Side-chain replacements in a minibinder against a Bacteroidota BFN domain

The binder covers a stretch of largely hydrophobic strands, bordered by polar loops and a short helix, on a BFN domain-containing protein from Bacteroidota. Its 63 residues form three helices, of which the first and third face this surface. All structures and outcomes here are predictions, and no binding has been measured.

Target sequence: MQKIEMNIAALANSEPQSNNFIVILKENEGDRRLPVVIGGFEAQAIAIAIEKIRPSRPLSHDLFKNVLDQLGVELEEVVISDLRNNIFYATLVCRKWDGSLLNIDSRTSDAIALAVRFSCPIFAYDFILDEAGVVVENESANEGDIPRAEEGNIKGRSEEELRGMLEKALEKEDYETAAKIRDELKRLEG

Starting design: MAEFLRVILRLLFPNYSEEEIEEIVEEIMEEIEEEGADEDDEEEMRAAIQRAMFEVFRRRRRQ

A model of the two together, with the target as the first chain:
Amino acid sequence: MQKIEMNIAALANSEPQSNNFIVILKENEGDRRLPVVIGGFEAQAIAIAIEKIRPSRPLSHDLFKNVLDQLGVELEEVVISDLRNNIFYATLVCRKWDGSLLNIDSRTSDAIALAVRFSCPIFAYDFILDEAGVVVENESANEGDIPRAEEGNIKGRSEEELRGMLEKALEKEDYETAAKIRDELKRLEG
Amino acid sequence: MAEFLRVILRLLFPNYSEEEIEEIVEEIMEEIEEEGADEDDEEEMRAAIQRAMFEVFRRRRRQ
Repeated sequence: MQKIEMNIAALANSEPQSNNFIVILKENEGDRRLPVVIGGFEAQAIAIAIEKIRPSRPLSHDLFKNVLDQLGVELEEVVISDLRNNIFYATLVCRKWDGSLLNIDSRTSDAIALAVRFSCPIFAYDFILDEAGVVVENESANEGDIPRAEEGNIKGRSEEELRGMLEKALEKEDYETAAKIRDELKRLEG
Repeated sequence: MAEFLRVILRLLFPNYSEEEIEEIVEEIMEEIEEEGADEDDEEEMRAAIQRAMFEVFRRRRRQ
């Protein structure tokens, strides 16, 4: 079976602290996307890893990584390996210290959260993308107005403009936009 | 529910009109309703959303 490498294109909900989140996985070298509905606990685990936030106490996925590290087990890749009754299944492909492979069944959300922590690739089998993939056409073409969240207008701005935008984002309690502006300010400083 | 589906659909179909998005939202919501998932069971509802969304996408792709 052919494996297709994927990356995380989006993580979103309809409102803060929602019980429902969507993760969009995208082909690295293609136009197909997989939308995966997940819960808030799993979304937090993914978001914290993506943003490289260090919580004061380890989350369950951090603990899982620590256990594998202590046992000399490396997470080599994760694979979205099955679609049954329109629900995704994932496999953690682990390498033990003696070089042998270990396959562990996993929910897709947990596999994603772990893959980000281990910095390992996320794959989906091609037949999964054939069955459930969504092709997004003209994505890079005329996007019209930039999103209301101002994300498309952050790059290319002067430091003074970015600081003003940061103040507005903080007044709106838009911490996602604030973090992106903070990152761009850091890039300009150095 | 409907707003969550709109978020998903706008991410997947950025070039669709609001009317097209709402049509798909209605289709998905009807599919979720037919399943009879327990609205108080968050995990059951998320599974229902996932199944309904793919069933609707599958139907539209094959047409």

Each candidate carries two replacements in the binder and is compared with the template, the best design up to that point.

Phe4Lys with Arg51Ser seems to hurt predicted binding greatly. In the template, Phe4 lies against target Asn13, Asn20, Phe21, Ile22 and Val37, and Arg51 against the target's Asn85–Ile87 turn. The candidate has no reliable placement, so burying a charge at position 4 is only a possible cause.

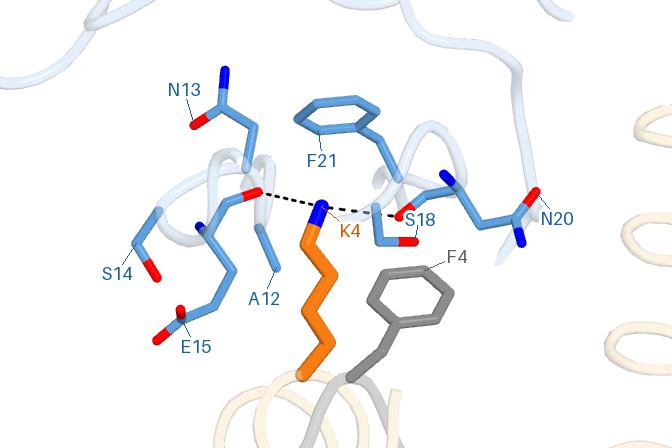
Phe4Lys near target Asn13, Asn20 and Phe21, with the old side chain gray, the new one orange and target residues blue. Here and below, any dashes link polar atoms that lie close in one sampled model; the discussion ignores those that don't recur across predictions.

With Glu43Lys and Ile49Leu in place, predicted binding is far weaker. Leu49 meets target Val37 more fully, but the charge reversal removes Glu43's salt bridge to target Arg107. Binder Phe4 also leaves Val37, suggesting a wider shift.

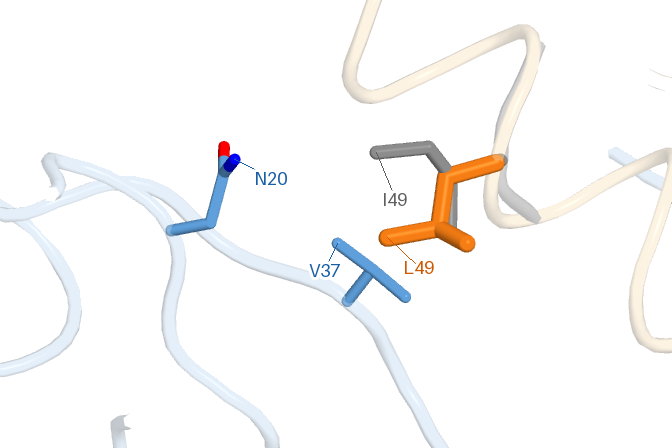
Ile49Leu beside target Asn20 and Val37.

As a result of Met53Ile and Phe54Lys, much of the predicted affinity is lost. Both original residues cover target Pro35, which Ile53 only grazes. Lys54 gains a hydrogen bond to target Asn86 and a salt bridge to Glu131 but leaves Pro35 and Phe88, apparently a poor exchange on this hydrophobic patch.

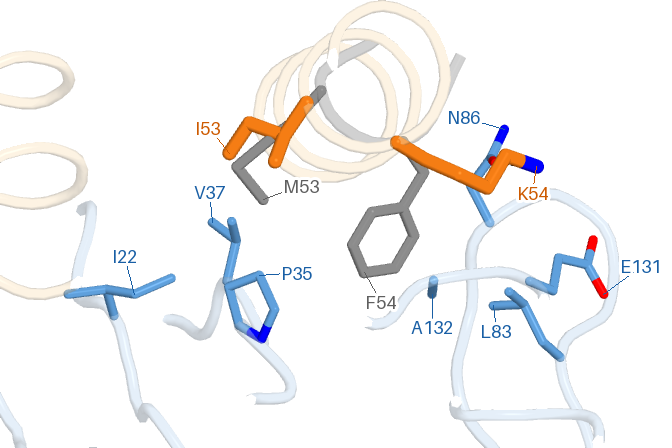
Met53Ile and Phe54Lys near target Pro35, Asn86 and Glu131.

When Glu3Pro and Val7Leu are modeled, the complex is stabilized, and this candidate becomes the template. The longer Leu7 adds target Ala12 to valine's contacts with Asn13 and Ser14, which may explain the gain. Pro3 retains little of glutamate's contact with Ser14, though proline often suits a helix's first turn.

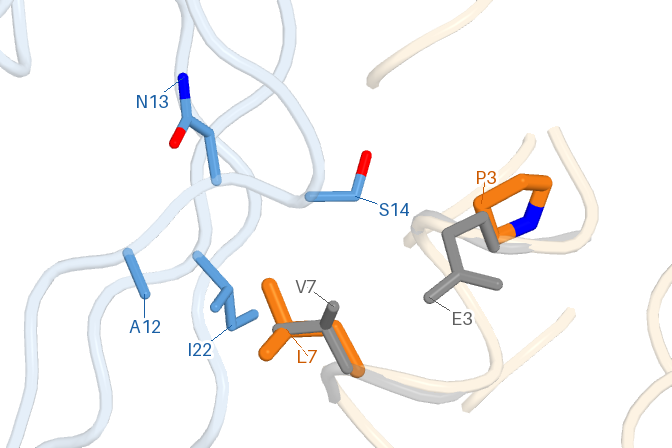
Glu3Pro and Val7Leu beside target Ala12, Asn13 and Ser14.

Phe4Met with Leu7Tyr seems highly detrimental to predicted binding. Met4 slides from target Asn20 and Val37 toward Ala12–Ser14, while Tyr7 leaves Asn13 and Ser14 and reaches Glu176. Binder Arg46 loses its hydrogen bond to target Asn20, so the disturbance extends to the third helix.

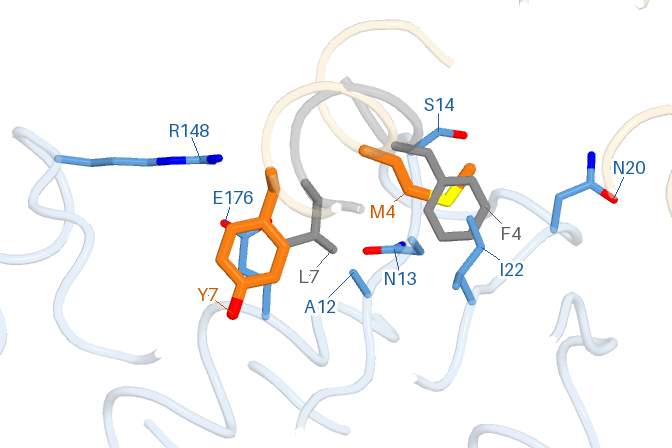
Phe4Met and Leu7Tyr near target Ala12, Ile22 and Glu176, with the old binder overlaid on the new pose.

With Pro3Asn and Gln50Arg, predicted binding falls far below the template's. Position 3 remains peripheral. Gln50 hydrogen-bonds to the backbone of target Pro35 and Val37 and contacts Ile87 and Phe88, whereas Arg50 keeps only Val37. The compact, neutral amide probably fits this strand edge better.

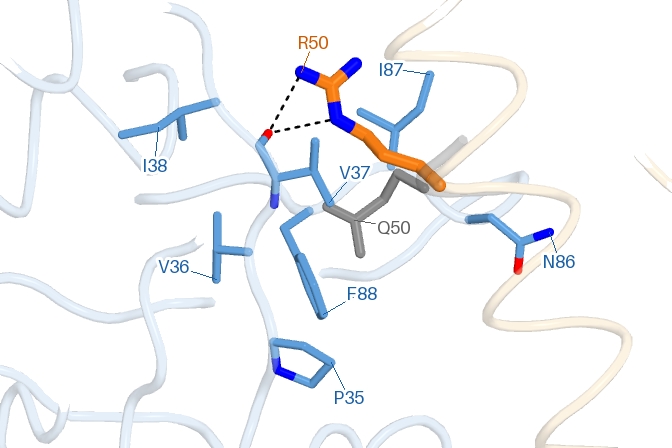
Gln50Arg among target Pro35, Val37, Ile87 and Phe88.

From Glu55Ile and Arg58Lys, predicted affinity is neither gained nor lost, and the template is kept. Either residue at position 55 only brushes target Asn86. Lys58 trades arginine's hydrogen bond to Asn86 for a salt bridge to target Glu131, plausibly an even exchange.

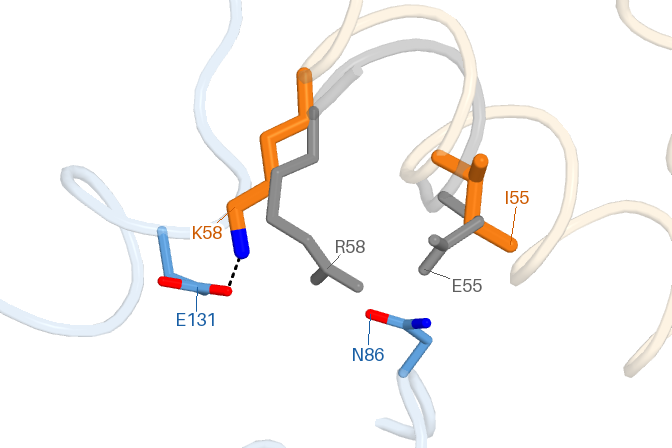
Glu55Ile and Arg58Lys near target Asn86 and Glu131.

Modeling Phe4Asn and Leu11Phe destabilizes the complex sharply. Asn4 hydrogen-bonds to target Asn13 but abandons the hydrophobic site around Ile22. Phe11 makes broader contact than leucine, reaching target Ala9, Ala10, Ile24 and Pro147, yet binder Leu7 loses Ala12–Ser14. The first helix appears to be displaced.

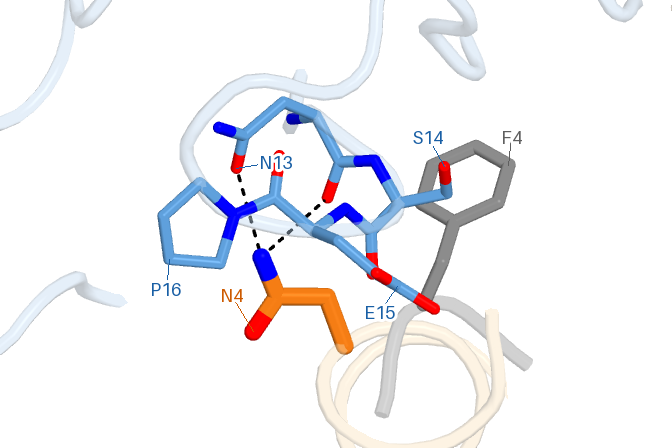
Phe4Asn beside target Asn13, Ser14 and Glu15, with the old binder overlaid on the new pose.

Phe4Val with Arg51His seems very damaging to predicted binding. No dependable pose emerges, so contacts cannot explain the result. Both side chains shrink and may fall short of their former target partners, Phe21 and Ile22 for position 4 and Asn85–Ile87 for position 51.

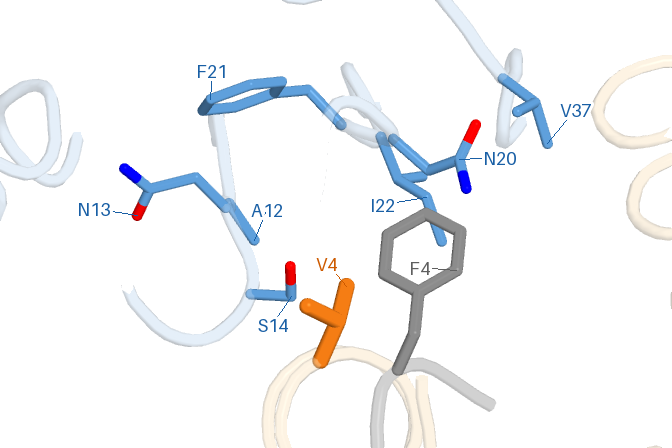
Phe4Val near target Phe21, Ile22 and Val37.

With Arg51Lys and Met53His in place, expected binding is far weaker, and the binder's position is again uncertain. Lysine keeps the charge beside target Asn85–Ile87 but lacks arginine's flat guanidinium group, and histidine is more polar than the methionine on target Pro35. Either could matter.

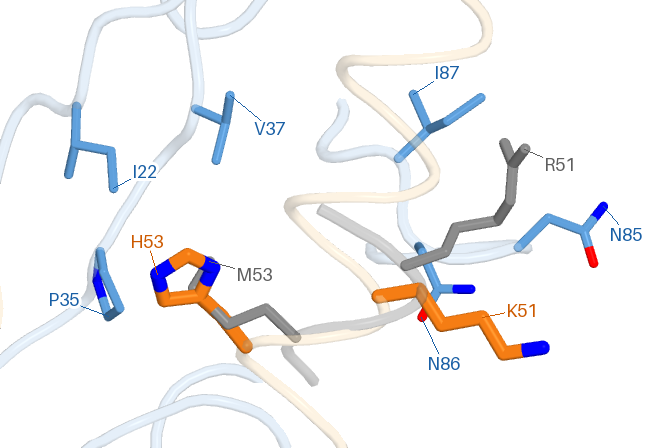
Arg51Lys and Met53His near target Pro35, Asn86 and Ile87.

Ile8Leu and Leu12Val bring a large loss of predicted affinity. Leu8 preserves the contact with target Ile22. Val12, in the loop after the first helix, still meets target Pro35 and Val134 but no longer reaches Ile24, which may leave a gap.

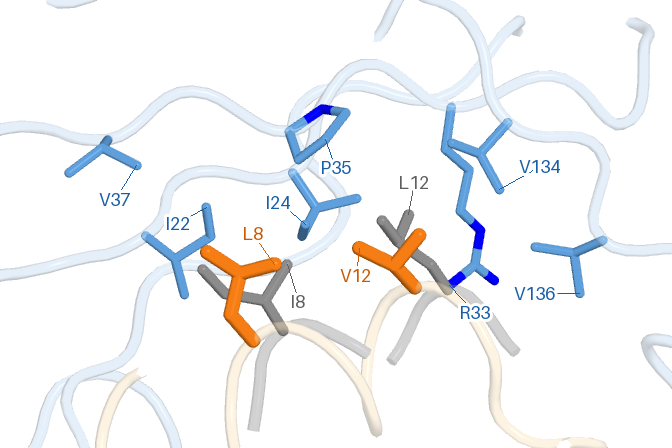
Ile8Leu and Leu12Val near target Ile22, Ile24 and Pro35.

When Asn15Lys and Phe54Val are modeled, the complex is stabilized, and both pass into the template. Lys15 rests against target Asn138, which asparagine hardly reaches. Val54 gives up target Pro35 but keeps Asn86, Phe88 and Ala132, so a small hydrophobic residue apparently suffices. Neither replacement can be credited separately.

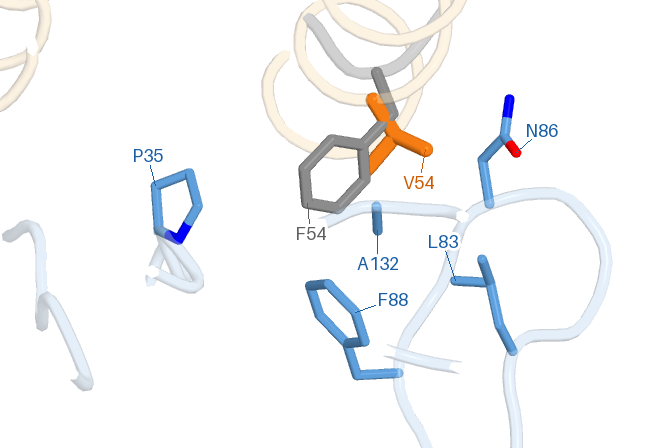
Phe54Val among target Pro35, Asn86, Phe88 and Ala132.

Met29Glu with Ala47Asp seems to do little to predicted binding and is not retained. Position 29, in the second helix, has no stable target contact either way. Asp47 meets target Ile87 more fully than alanine, and binder Glu43 regains its salt bridge to Arg107, without net benefit.

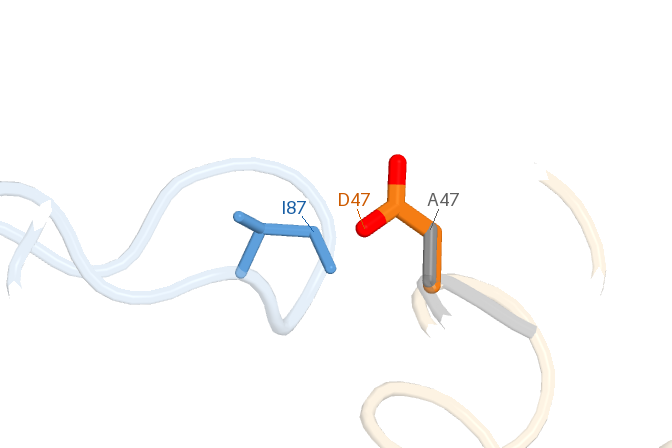
Ala47Asp beside target Ile87.

With Leu7Asn and Leu12Phe in place, predicted binding is much weaker. Polar Asn7 gives up leucine's cover of target Ala12–Ser14, a plausible cause. Phe12 keeps target Ile24, Arg33 and Pro35 and adds Leu34 and Val134, but binder Phe4 loses Val37 and Arg46 loses Asn20.

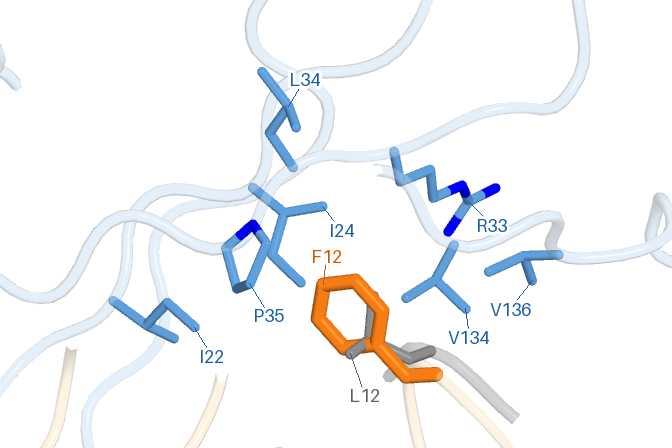
Leu12Phe among target Ile24, Arg33, Leu34, Pro35 and Val134.

Repeated on the newer template, Glu55Ile and Arg58Lys yield neither gain nor loss in predicted affinity and are set aside. Position 55 stays marginal. Lys58 preserves this template's salt bridge to target Glu131 but drops the hydrogen bond to Asn86, which therefore looks dispensable.

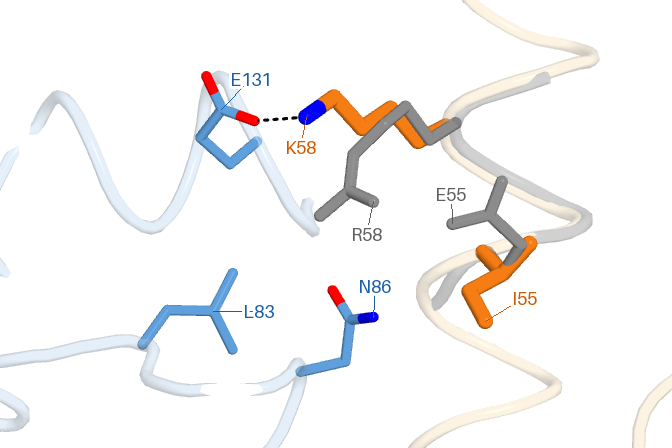
Glu55Ile and Arg58Lys near target Leu83, Asn86 and Glu131.

When Leu12Thr and Phe13Tyr are modeled, the complex is destabilized. Tyr13 sits against target Val134 as phenylalanine does. The shorter, more polar Thr12 keeps target Pro35 and picks up Val134 but loses Ile24 and Arg33, making it the likelier cause.

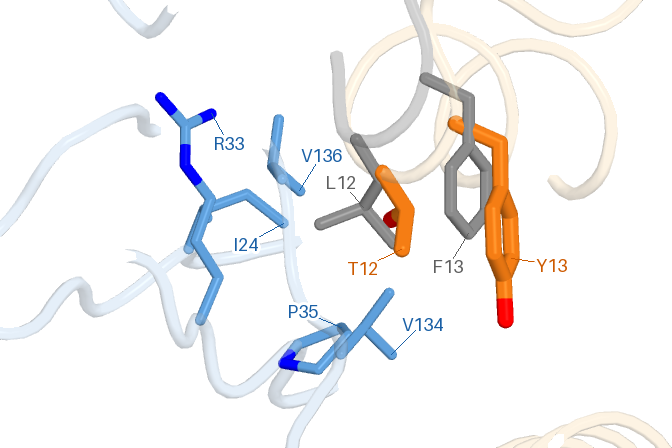
Leu12Thr and Phe13Tyr near target Ile24, Pro35 and Val134.

Glu55Arg with Phe57Tyr seems to hurt predicted binding severely. Arg55 remains at the fringe of target Asn86. Tyr57 keeps the ring's contact with target Val134 and adds hydrogen bonds to the backbone of Gly133 and Val135. These contacts do not explain the loss.

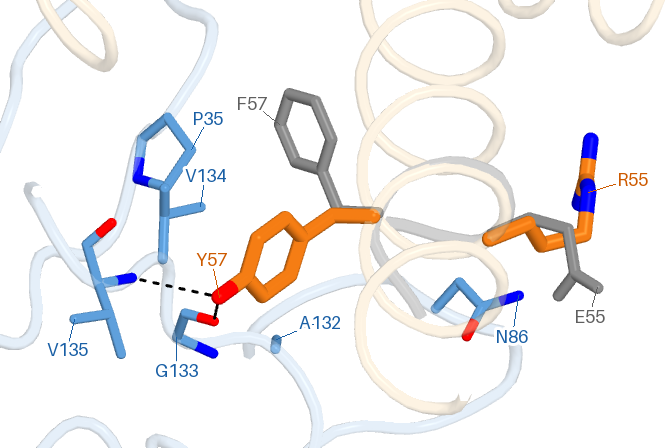
Glu55Arg and Phe57Tyr near target Asn86, Gly133, Val134 and Val135.

The best design overall carries Glu3Pro, Val7Leu, Asn15Lys and Phe54Val. It is predicted to bind better than the starting design, and its interface is modeled with confidence.

Final design: MAPFLRLILRLLFPKYSEEEIEEIVEEIMEEIEEEGADEDDEEEMRAAIQRAMVEVFRRRRRQ

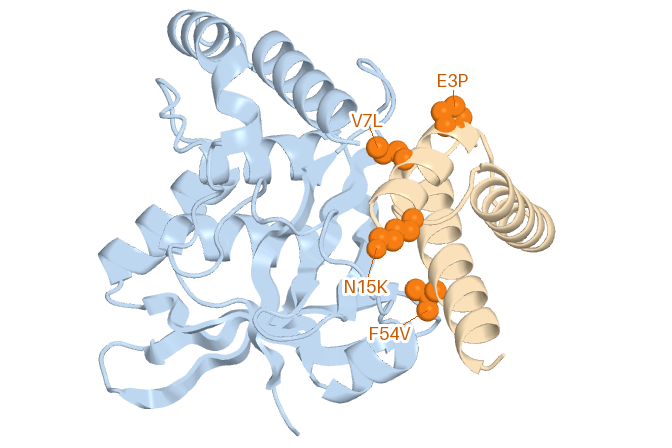
The final complex, with the target pale blue, the binder pale orange and side chains that differ from the start as orange spheres.

Because replacements come in pairs, preferences at single positions are inferences. In and just after the first helix, the predictions favor a hydrophobic row: Phe4 on target Phe21, Ile22 and Val37, Leu7 on Ala12–Ser14, Ile8 on Ile22, and Leu11 and Leu12 on Ile24. Size appears to matter as well as hydrophobicity, since every candidate that replaces Phe4, Leu7 or Leu12 fares worse, whether the new residue is smaller or larger.

In the third helix, the predictions favor Arg46 and Gln50 for hydrogen bonds to the target backbone, Arg51 along Asn85–Ile87, Met53 on Pro35, a hydrophobic residue as small as valine at position 54, and Phe57 on Val134. Toward the edges, they favor keeping Glu43 near target Arg107, either arginine or lysine at position 58 near Glu131, and Arg61 against the backbone of Asp130, Glu131 and Gly133. They disfavor charged or polar side chains at the hydrophobic positions, even where these add hydrogen bonds or a salt bridge.